Designing a small binder for the LexA repressor

A protein surface built from beta strands poses a double problem. Exposed backbone groups need hydrogen-bond partners at just the right angles, while the side chains around them, here a mixture of greasy, aromatic and charged, each need suitable company. Our target is the repressor LexA from Permianibacter, possibly just one domain of it, and the binder is a 64-residue miniprotein. Every structure and outcome here is computed, not measured.

The target sequence: MSQLFHERLADLRDRFQREQRIPSCRELAKDWSVSSTAVWKLFARLREHGYLKQEGNRWLPDTAFFARAMAPATIPAGEPVELPSDDGDEGFVIDQYLVDNPSRSVLYTVRGDSMIDAGIHDGDVAVLELRSQAKEGDIVAAYVDGKLTLKKLARMNGKYVLIPCNKMYPVIRPERTLEIYGVLVGLVRKYR

The starting binder: QAVAELIDKDGDTAKVEIDGKIVEAEIIPQPGNFMNLSYEKVDYLYRIKDGKLYLLVKDNILLV

In silico complex, binder last:
Amino acid sequence: MSQLFHERLADLRDRFQREQRIPSCRELAKDWSVSSTAVWKLFARLREHGYLKQEGNRWLPDTAFFARAMAPATIPAGEPVELPSDDGDEGFVIDQYLVDNPSRSVLYTVRGDSMIDAGIHDGDVAVLELRSQAKEGDIVAAYVDGKLTLKKLARMNGKYVLIPCNKMYPVIRPERTLEIYGVLVGLVRKYR
Amino acid sequence: QAVAELIDKDGDTAKVEIDGKIVEAEIIPQPGNFMNLSYEKVDYLYRIKDGKLYLLVKDNILLV
């Protein structure tokens, strides 16, 4: 595809990040100093390649719009490596990687340090898949004795218990109720 | 202490009494004894018991 095609797509991705919409053909014709017909032809090409979809009179992002190129897993020091070519290598969508079931997933900000040995830190974003069943070893958000908490699910003497991933905290043995709210399926941490 | 009362529920919205004040909230229904409410740009998770709502999580901050 042309260099201009990719530059326009990059501009649209940046605009969408800021504004959470695709601008109209009229708006972009003004901004890019081209005809509205030229913008519409570009949008039709973007639709053809899976970057945009049309819903009534509105243009929306499609699946490829959110895809990113992934770098090779490793590049050994001192060895030449053929890097991936241009946009043909875009196929990774972070949201789809983290969220398998969007309608049953919620994001929670973690506060506290009872799970640091599982790599879960204060301020992390936990991706929870909401369900009432989990397996031993899963990290769960569970209602236990009046509170909701995030802990590792285990069995002791045939009964479920909740294990903090921090030696400073005790095992939680439910006195009345244990009800699973969800299972931790992903974790997001930003440094900047 | 943070007990709310469900007054009325209509599709994806609810009227909830909190501290003597009625608010209109968006519901995200869930199976089991949990209910997510969204109002005033803040999300809340409640436990449902006997028609009452007991606050578990405010603003999606999970204490661990």

In the starting model, binder residues 60 to 64 run alongside target residues 108 to 112, hydrogen bonding backbone to backbone. Nearby, the binder's Phe34, Leu45, Arg47 and Leu56 cover a patch formed by target Tyr143, Leu148, Glu179 and Tyr181. Each candidate mutates the incumbent, the best binder so far, and is compared with it.

We begin with Arg47→His and Val64→Ile. According to the prediction, this candidate binds far worse than the incumbent. Arg47, on a binder strand, formed a salt bridge with target Glu179, and the terminal Val64 nestled against target Val110, Gly112 and Leu150. The mutant has no reliable pose, so contacts cannot explain the loss.

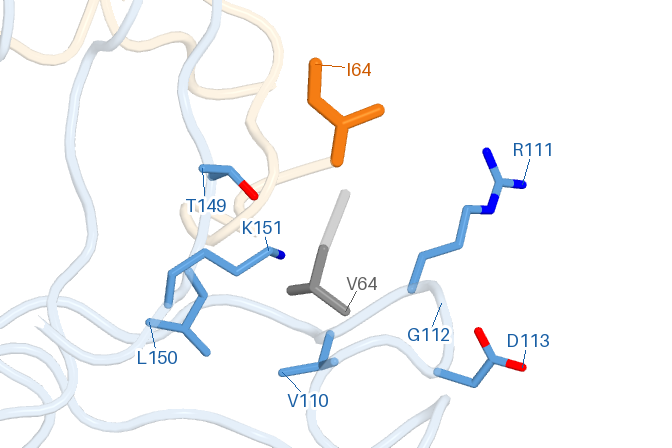
Val64→Ile overlaid on the earlier pose near target Val110, Gly112 and Leu150, with the old side chain gray, the new one orange and the target blue. Throughout, dashed lines are the polar contacts of just the one model drawn; the text follows the consensus of the predictions, so the two can differ.

Next come Phe34→Ile and Arg47→His. The short version: likely much worse binding. Phe34 lay against target Tyr143, Glu179 and Tyr181, and branched isoleucine may be a poor substitute for a flat ring. Without a trustworthy pose, that remains a guess.

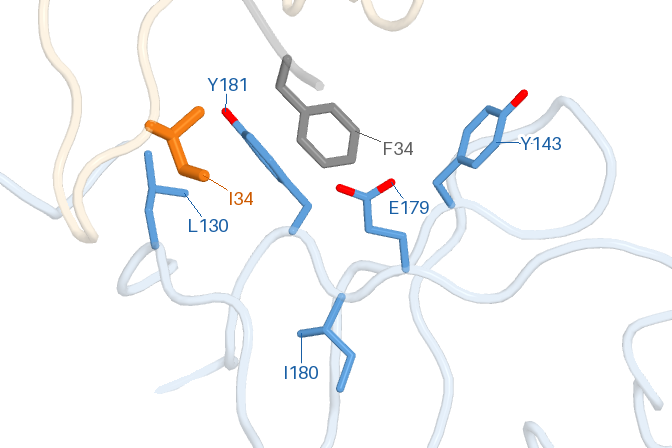
Phe34→Ile overlaid on the earlier pose near target Tyr143, Glu179 and Tyr181.

Another candidate pairs Arg47→His with Leu63→Asp. The predicted effect on binding is favorable. His47 keeps arginine's contact with target Tyr143 and trades the salt bridge to Glu179 for packing and a hydrogen bond. Leu63 merely rested on target Arg111, whereas Asp63 forms a salt bridge with it. That new charge pair plausibly helps, even though binder Lys49 now sits near the like-charged target Arg176. Both mutations enter the incumbent.

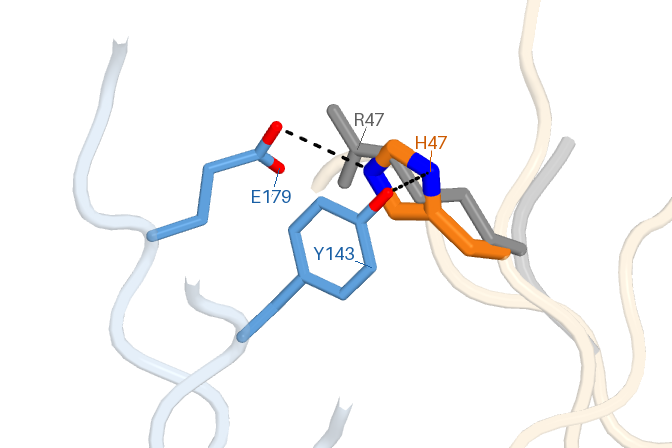
Arg47→His beside target Tyr143 and Glu179.

With Leu62→Phe and Asp63→Ile, predicted binding worsens sharply. Both sit on the binder's pairing strand, where Leu62 packed against target Tyr108, Leu148 and Leu150. Isoleucine cannot replace aspartate's charge, but the model settles on no convincing arrangement that would show what goes wrong.

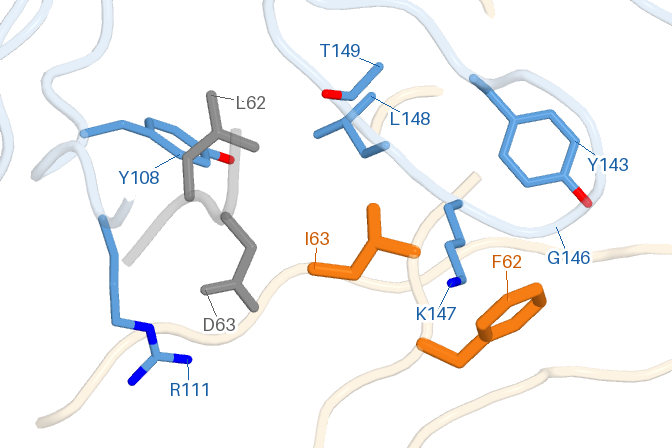
Leu62→Phe and Asp63→Ile overlaid on the earlier pose near target Tyr108, Arg111 and Leu148.

Given Phe34→Leu, Asn60→His and Asp63→His, affinity is expected to fall steeply. These mutations remove the ring beside target Tyr143 and Tyr181, alter a loop residue whose backbone bonds to target Thr109, and take the acid away from target Arg111. The placement is too uncertain to apportion blame.

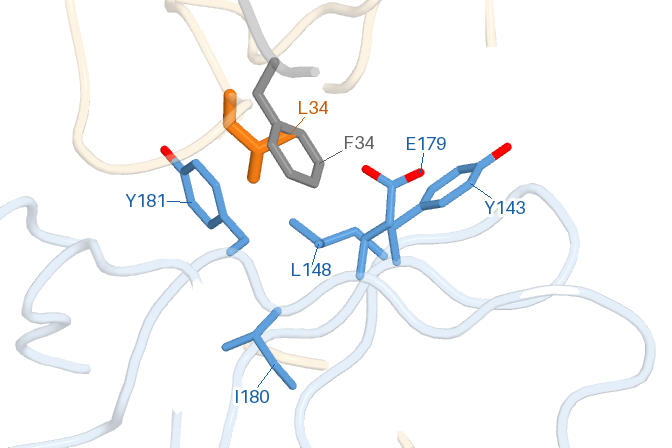
Phe34→Leu overlaid on the earlier pose near target Tyr143 and Tyr181.

When Phe34→His, Val57→Leu and Leu62→Met are modeled, the complex is strongly destabilized. All three original side chains packed against target tyrosines, Val57 and Leu62 sharing Tyr108. Histidine is more polar than phenylalanine and methionine floppier than leucine, but again there is no dependable pose to interpret.

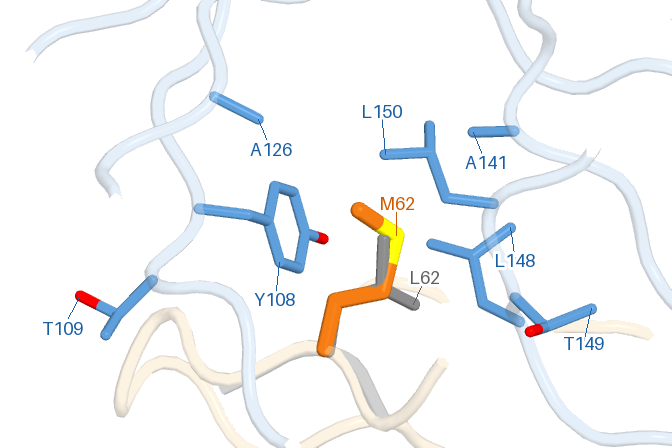
Leu62→Met among target Tyr108, Leu148 and Leu150.

Now take Pro29→Phe, Tyr54→Thr and Val64→Ile. The prediction has this candidate binding better than the incumbent. Pro29, on a binder strand, had no steady partner, while Phe29 reaches target Val106, Leu130 and Tyr181. Ile64 keeps valine's contacts and adds target Met115. Thr54 only grazes the target, where tyrosine had no lasting contact. Added hydrophobic burial seems to outweigh the losses, which include binder Gln30's hydrogen bond to target Tyr181. All three mutations are carried forward. Notice that His47 and Ile64, which fared so badly together earlier, now coexist in the incumbent: context matters.

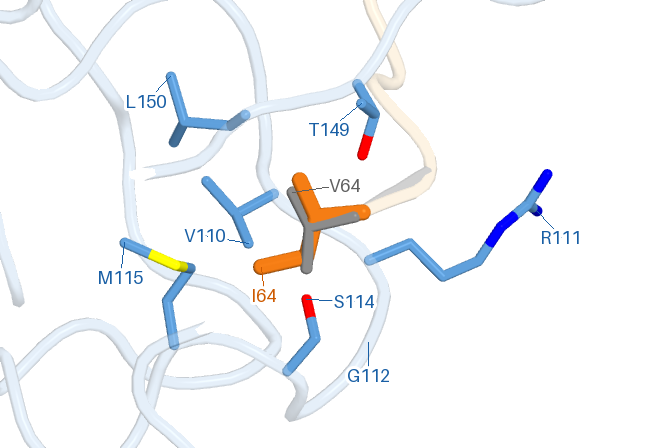
Val64→Ile near target Val110, Gly112, Met115 and Leu150.

For Phe29→Tyr and Leu45→Lys, the likely result is much worse binding. Tyr29 hydrogen bonds to the backbone of target Leu130 but lets go of Val106 and Tyr181. Lys45, on a binder strand, also leaves target Tyr181, where leucine packed, and touches Val106 instead. Stripping that tyrosine of nonpolar neighbors may be the cost.

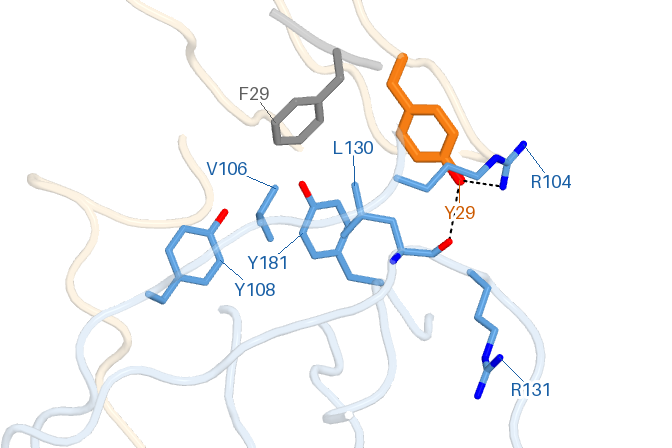
Phe29→Tyr near target Arg104, Val106, Leu130 and Tyr181.

The modeled effect of Leu45→Tyr with His47→Arg is severely detrimental. Arg47 restores the salt bridge to target Glu179, but Tyr45 only brushes target Tyr108 and Tyr181, and binder Phe29 loses its hold on Tyr181 too. A larger side chain does not guarantee closer packing.

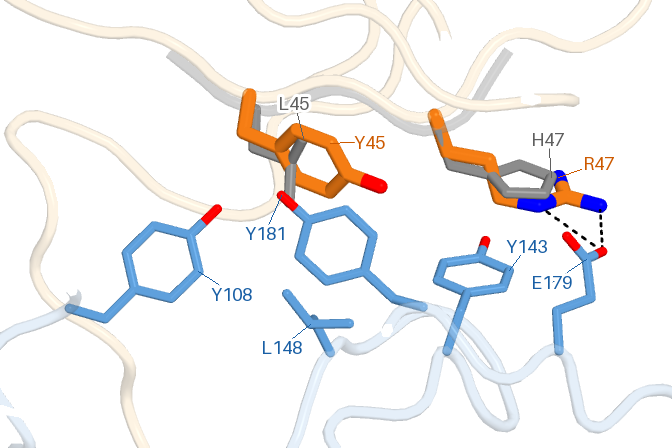
His47→Arg and Leu45→Tyr near target Tyr108, Tyr143, Glu179 and Tyr181.

Under Leu45→Arg and Leu56→Phe, computed binding deteriorates greatly. Arg45 exchanges packing on target Tyr181 for a hydrogen bond to Tyr108. Phe56, on the neighboring binder strand, keeps target Tyr143 and Leu148 and swaps Lys147 for Tyr181. Binder Phe29 loses its whole patch, suggesting that the bulkier pair disturbs the wider fit.

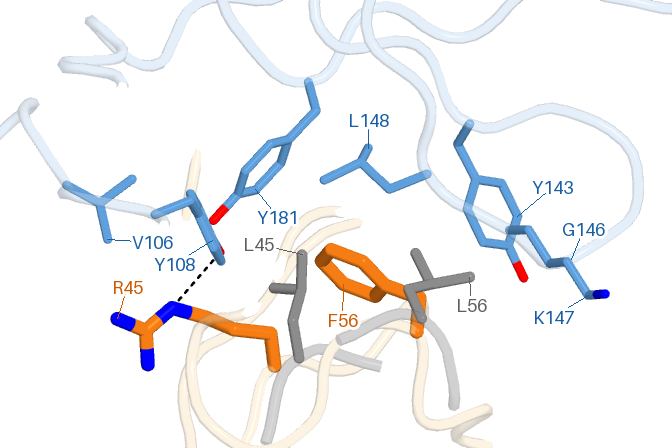
Leu56→Phe and Leu45→Arg near target Tyr108, Tyr143, Leu148 and Tyr181.

With Leu45→Phe and Ile64→Met, predicted affinity drops a long way. Yet Phe45 keeps target Tyr181 and adds Leu148, while Met64 reaches target Ile120 and gains backbone hydrogen bonds. Binder His47 loses packing on target Glu179, and binder Asn60 on target Tyr108, but the contacts do not readily explain so large a decline.

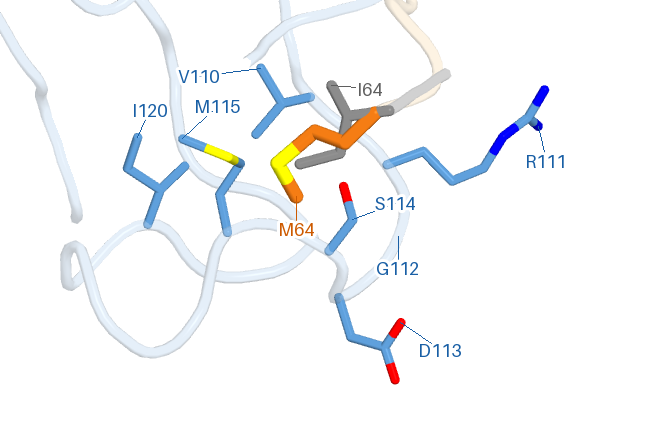
Ile64→Met near target Val110, Met115 and Ile120.

Modeling Asn33→His, Leu62→Tyr and Asp63→Phe leaves the complex far less stable. His33, in a binder loop, preserves the hydrogen bond to target Glu179. The pairing strand, however, comes away: Tyr62 loses leucine's packing and its backbone bonds to target Thr109 and Arg111, and Phe63 finds no steady partner. Perhaps the hydroxyl suits this greasy spot poorly, or the missing salt bridge loosens the strand.

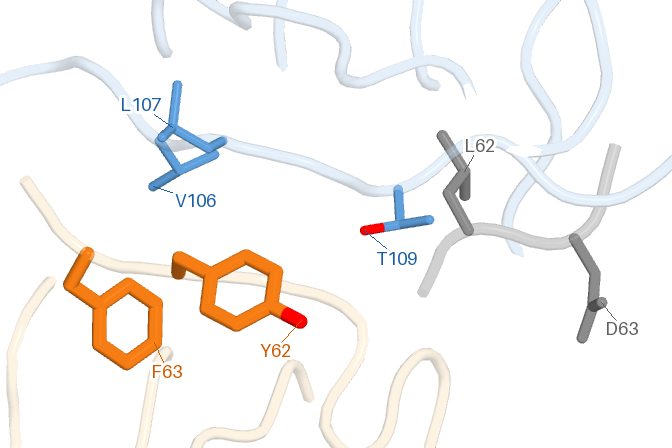
Leu62→Tyr and Asp63→Phe near target Val106, Leu107 and Thr109, with the old binder overlaid on the new pose.

The candidate with Phe29→Arg, Asn36→Leu and Asn60→Leu is predicted to bind about as well as the incumbent, which stays. Arg29 still touches target Leu130 and hydrogen bonds to the backbone of Pro102, Ser103 and Ser105. Leu36 picks up target Val106, where asparagine had no steady contact, and Leu60 keeps the contacts of Asn60. These gains may offset the lost ring.

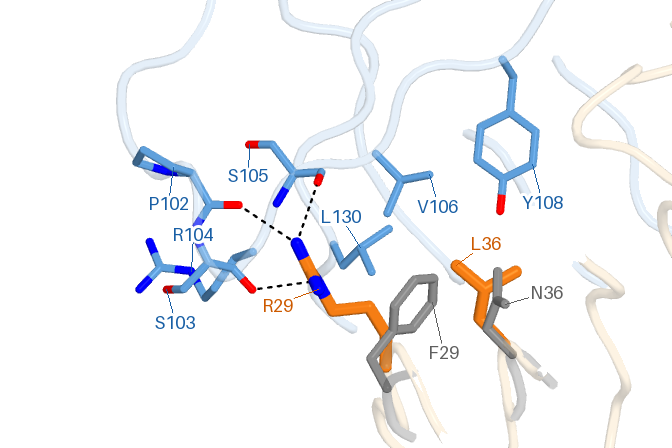
Phe29→Arg and Asn36→Leu near target Pro102, Ser103, Ser105, Val106 and Leu130.

The verdict on Phe34→Lys, His47→Lys and Asp63→Leu: likely worse binding. Both lysines form salt bridges with target Glu179, but Lys34 loses the ring's contact with target Tyr143, and Leu63 can only pack on target Arg111. Crowding positive charges around one acid apparently does not repay what is surrendered.

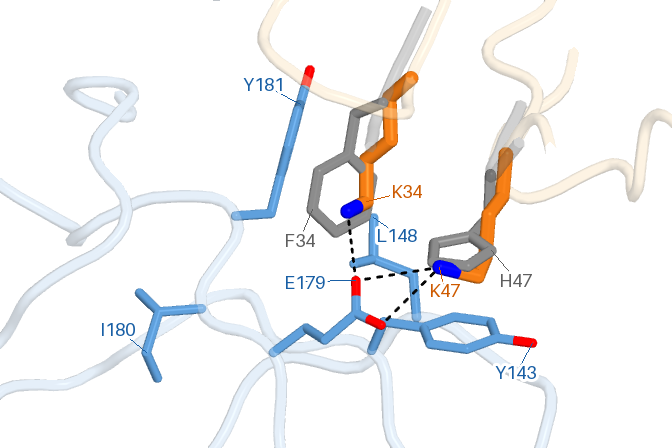
Phe34→Lys and His47→Lys near target Tyr143, Glu179 and Tyr181.

The computed effect of Leu56→Val and Leu62→Phe is roughly neutral, and neither is kept. The shorter Val56 loses target Lys147 but holds Tyr143 and Leu148. Phe62 retains the backbone pairing and extends to target Ala141, Thr149 and Leu150. So a ring can fit here. Its earlier collapse may reflect the accompanying loss of Asp63, or the different surroundings.

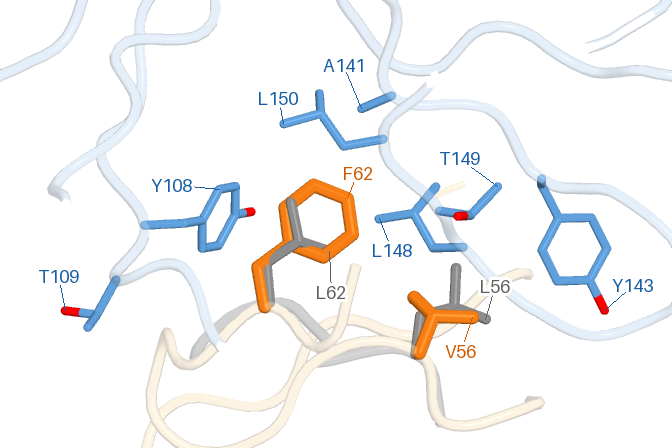
Leu62→Phe and Leu56→Val among target Tyr108, Ala141, Tyr143, Leu148 and Leu150.

With Ile61→Asn, Asp63→Gln and Ile64→Leu, modeled binding worsens. Asn61 hydrogen bonds to target Arg111, where isoleucine packed, and Leu64 preserves the terminal contacts. Neutral Gln63 rests on that same arginine without a salt bridge, which suggests that polarity is no substitute for charge.

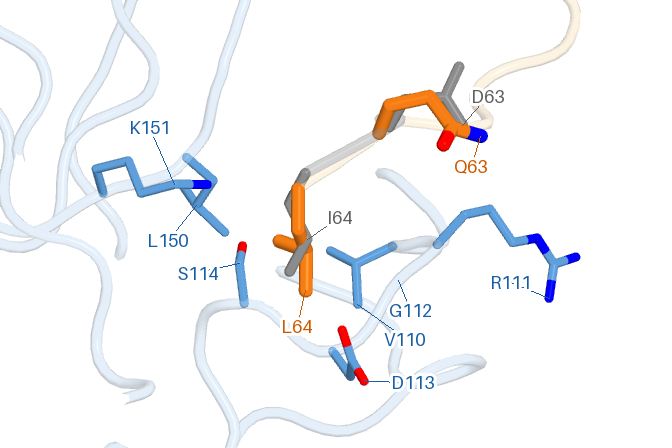
Ile64→Leu and Asp63→Gln near target Val110, Arg111 and Leu150.

For Pro31→Gly and His47→Glu, affinity is expected to decrease greatly. Pro31, in a binder loop, only skimmed target Leu130 and Tyr181, and glycine makes no steady contact. Glu47 hydrogen bonds to target Tyr143 but no longer engages Glu179. Repulsion between the acids is a plausible cause, as is a more flexible loop.

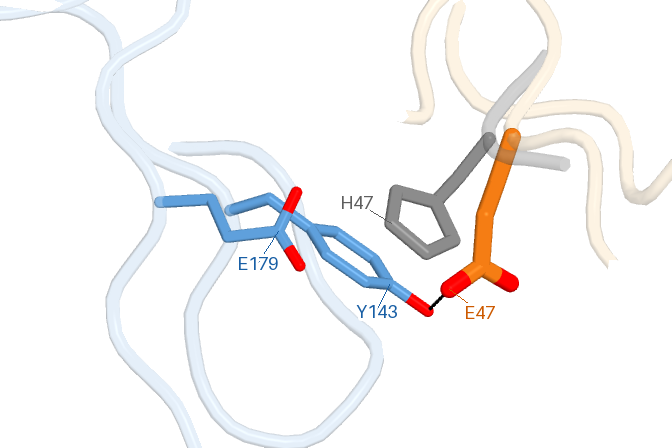
His47→Glu beside target Tyr143 and Glu179.

When Phe29→Gln and His47→Arg are modeled, the complex is essentially unaffected, so the incumbent stands. Gln29 keeps target Leu130 and trades the ring's other contacts for a hydrogen bond to the backbone of Ser103. Arg47 again bridges to target Glu179. Since arginine is tolerated here, suspicion for the earlier Leu45→Tyr and His47→Arg result falls on the tyrosine.

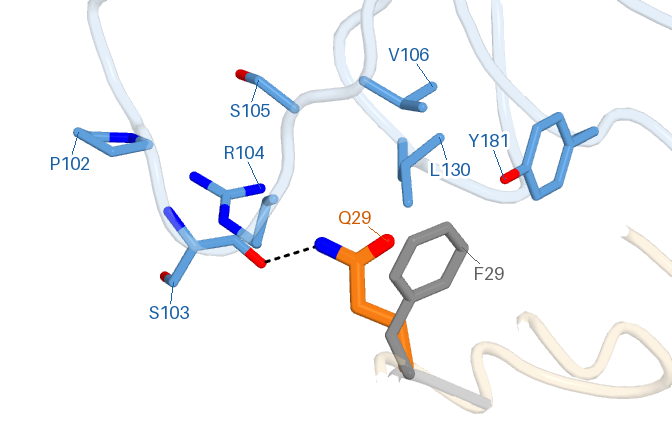
Phe29→Gln near target Ser103, Val106, Leu130 and Tyr181.

The best design overall therefore carries Pro29→Phe, Arg47→His, Tyr54→Thr, Leu63→Asp and Val64→Ile. It is predicted to bind far better than the starting binder, with a confidently modeled interface.

The final sequence: QAVAELIDKDGDTAKVEIDGKIVEAEIIFQPGNFMNLSYEKVDYLYHIKDGKLTLLVKDNILDI

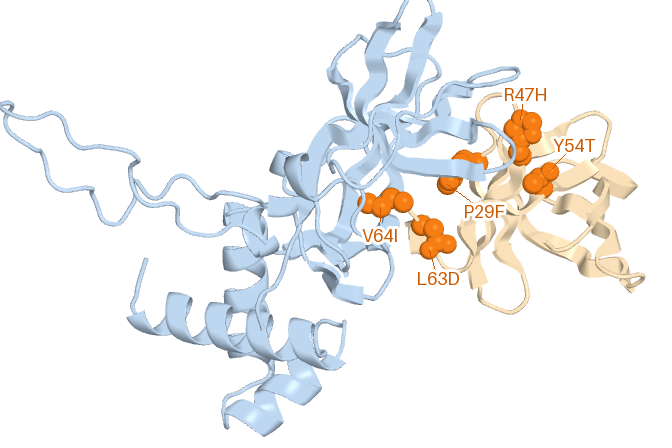
The final complex, with the target pale blue, the binder pale orange and side chains that differ from the start as orange spheres.

What does this target want? Mutations always came in groups, so the lessons are inferences. The predictions favor a binder strand paired with the backbone of target Thr109 and Arg111, carrying leucine or possibly phenylalanine at 62, aspartate at 63 facing Arg111, and a branched hydrophobic residue such as isoleucine at 64. On the neighboring patch, they favor Phe34 against target Tyr143 and Tyr181, Leu45 against Tyr181, a modest aliphatic side chain at 56, and histidine or arginine at 47 to meet target Glu179. Binder position 29 is more forgiving: phenylalanine covers target Val106 and Leu130, but arginine and glutamine, which bond to nearby target backbone, appear in comparable designs.

The predictions argue against an acid at 47, charged or aromatic residues at 45, and tyrosine at 62. Above all, keep Phe34, Leu45 and Asp63, since every candidate that replaced one of them was predicted to bind worse.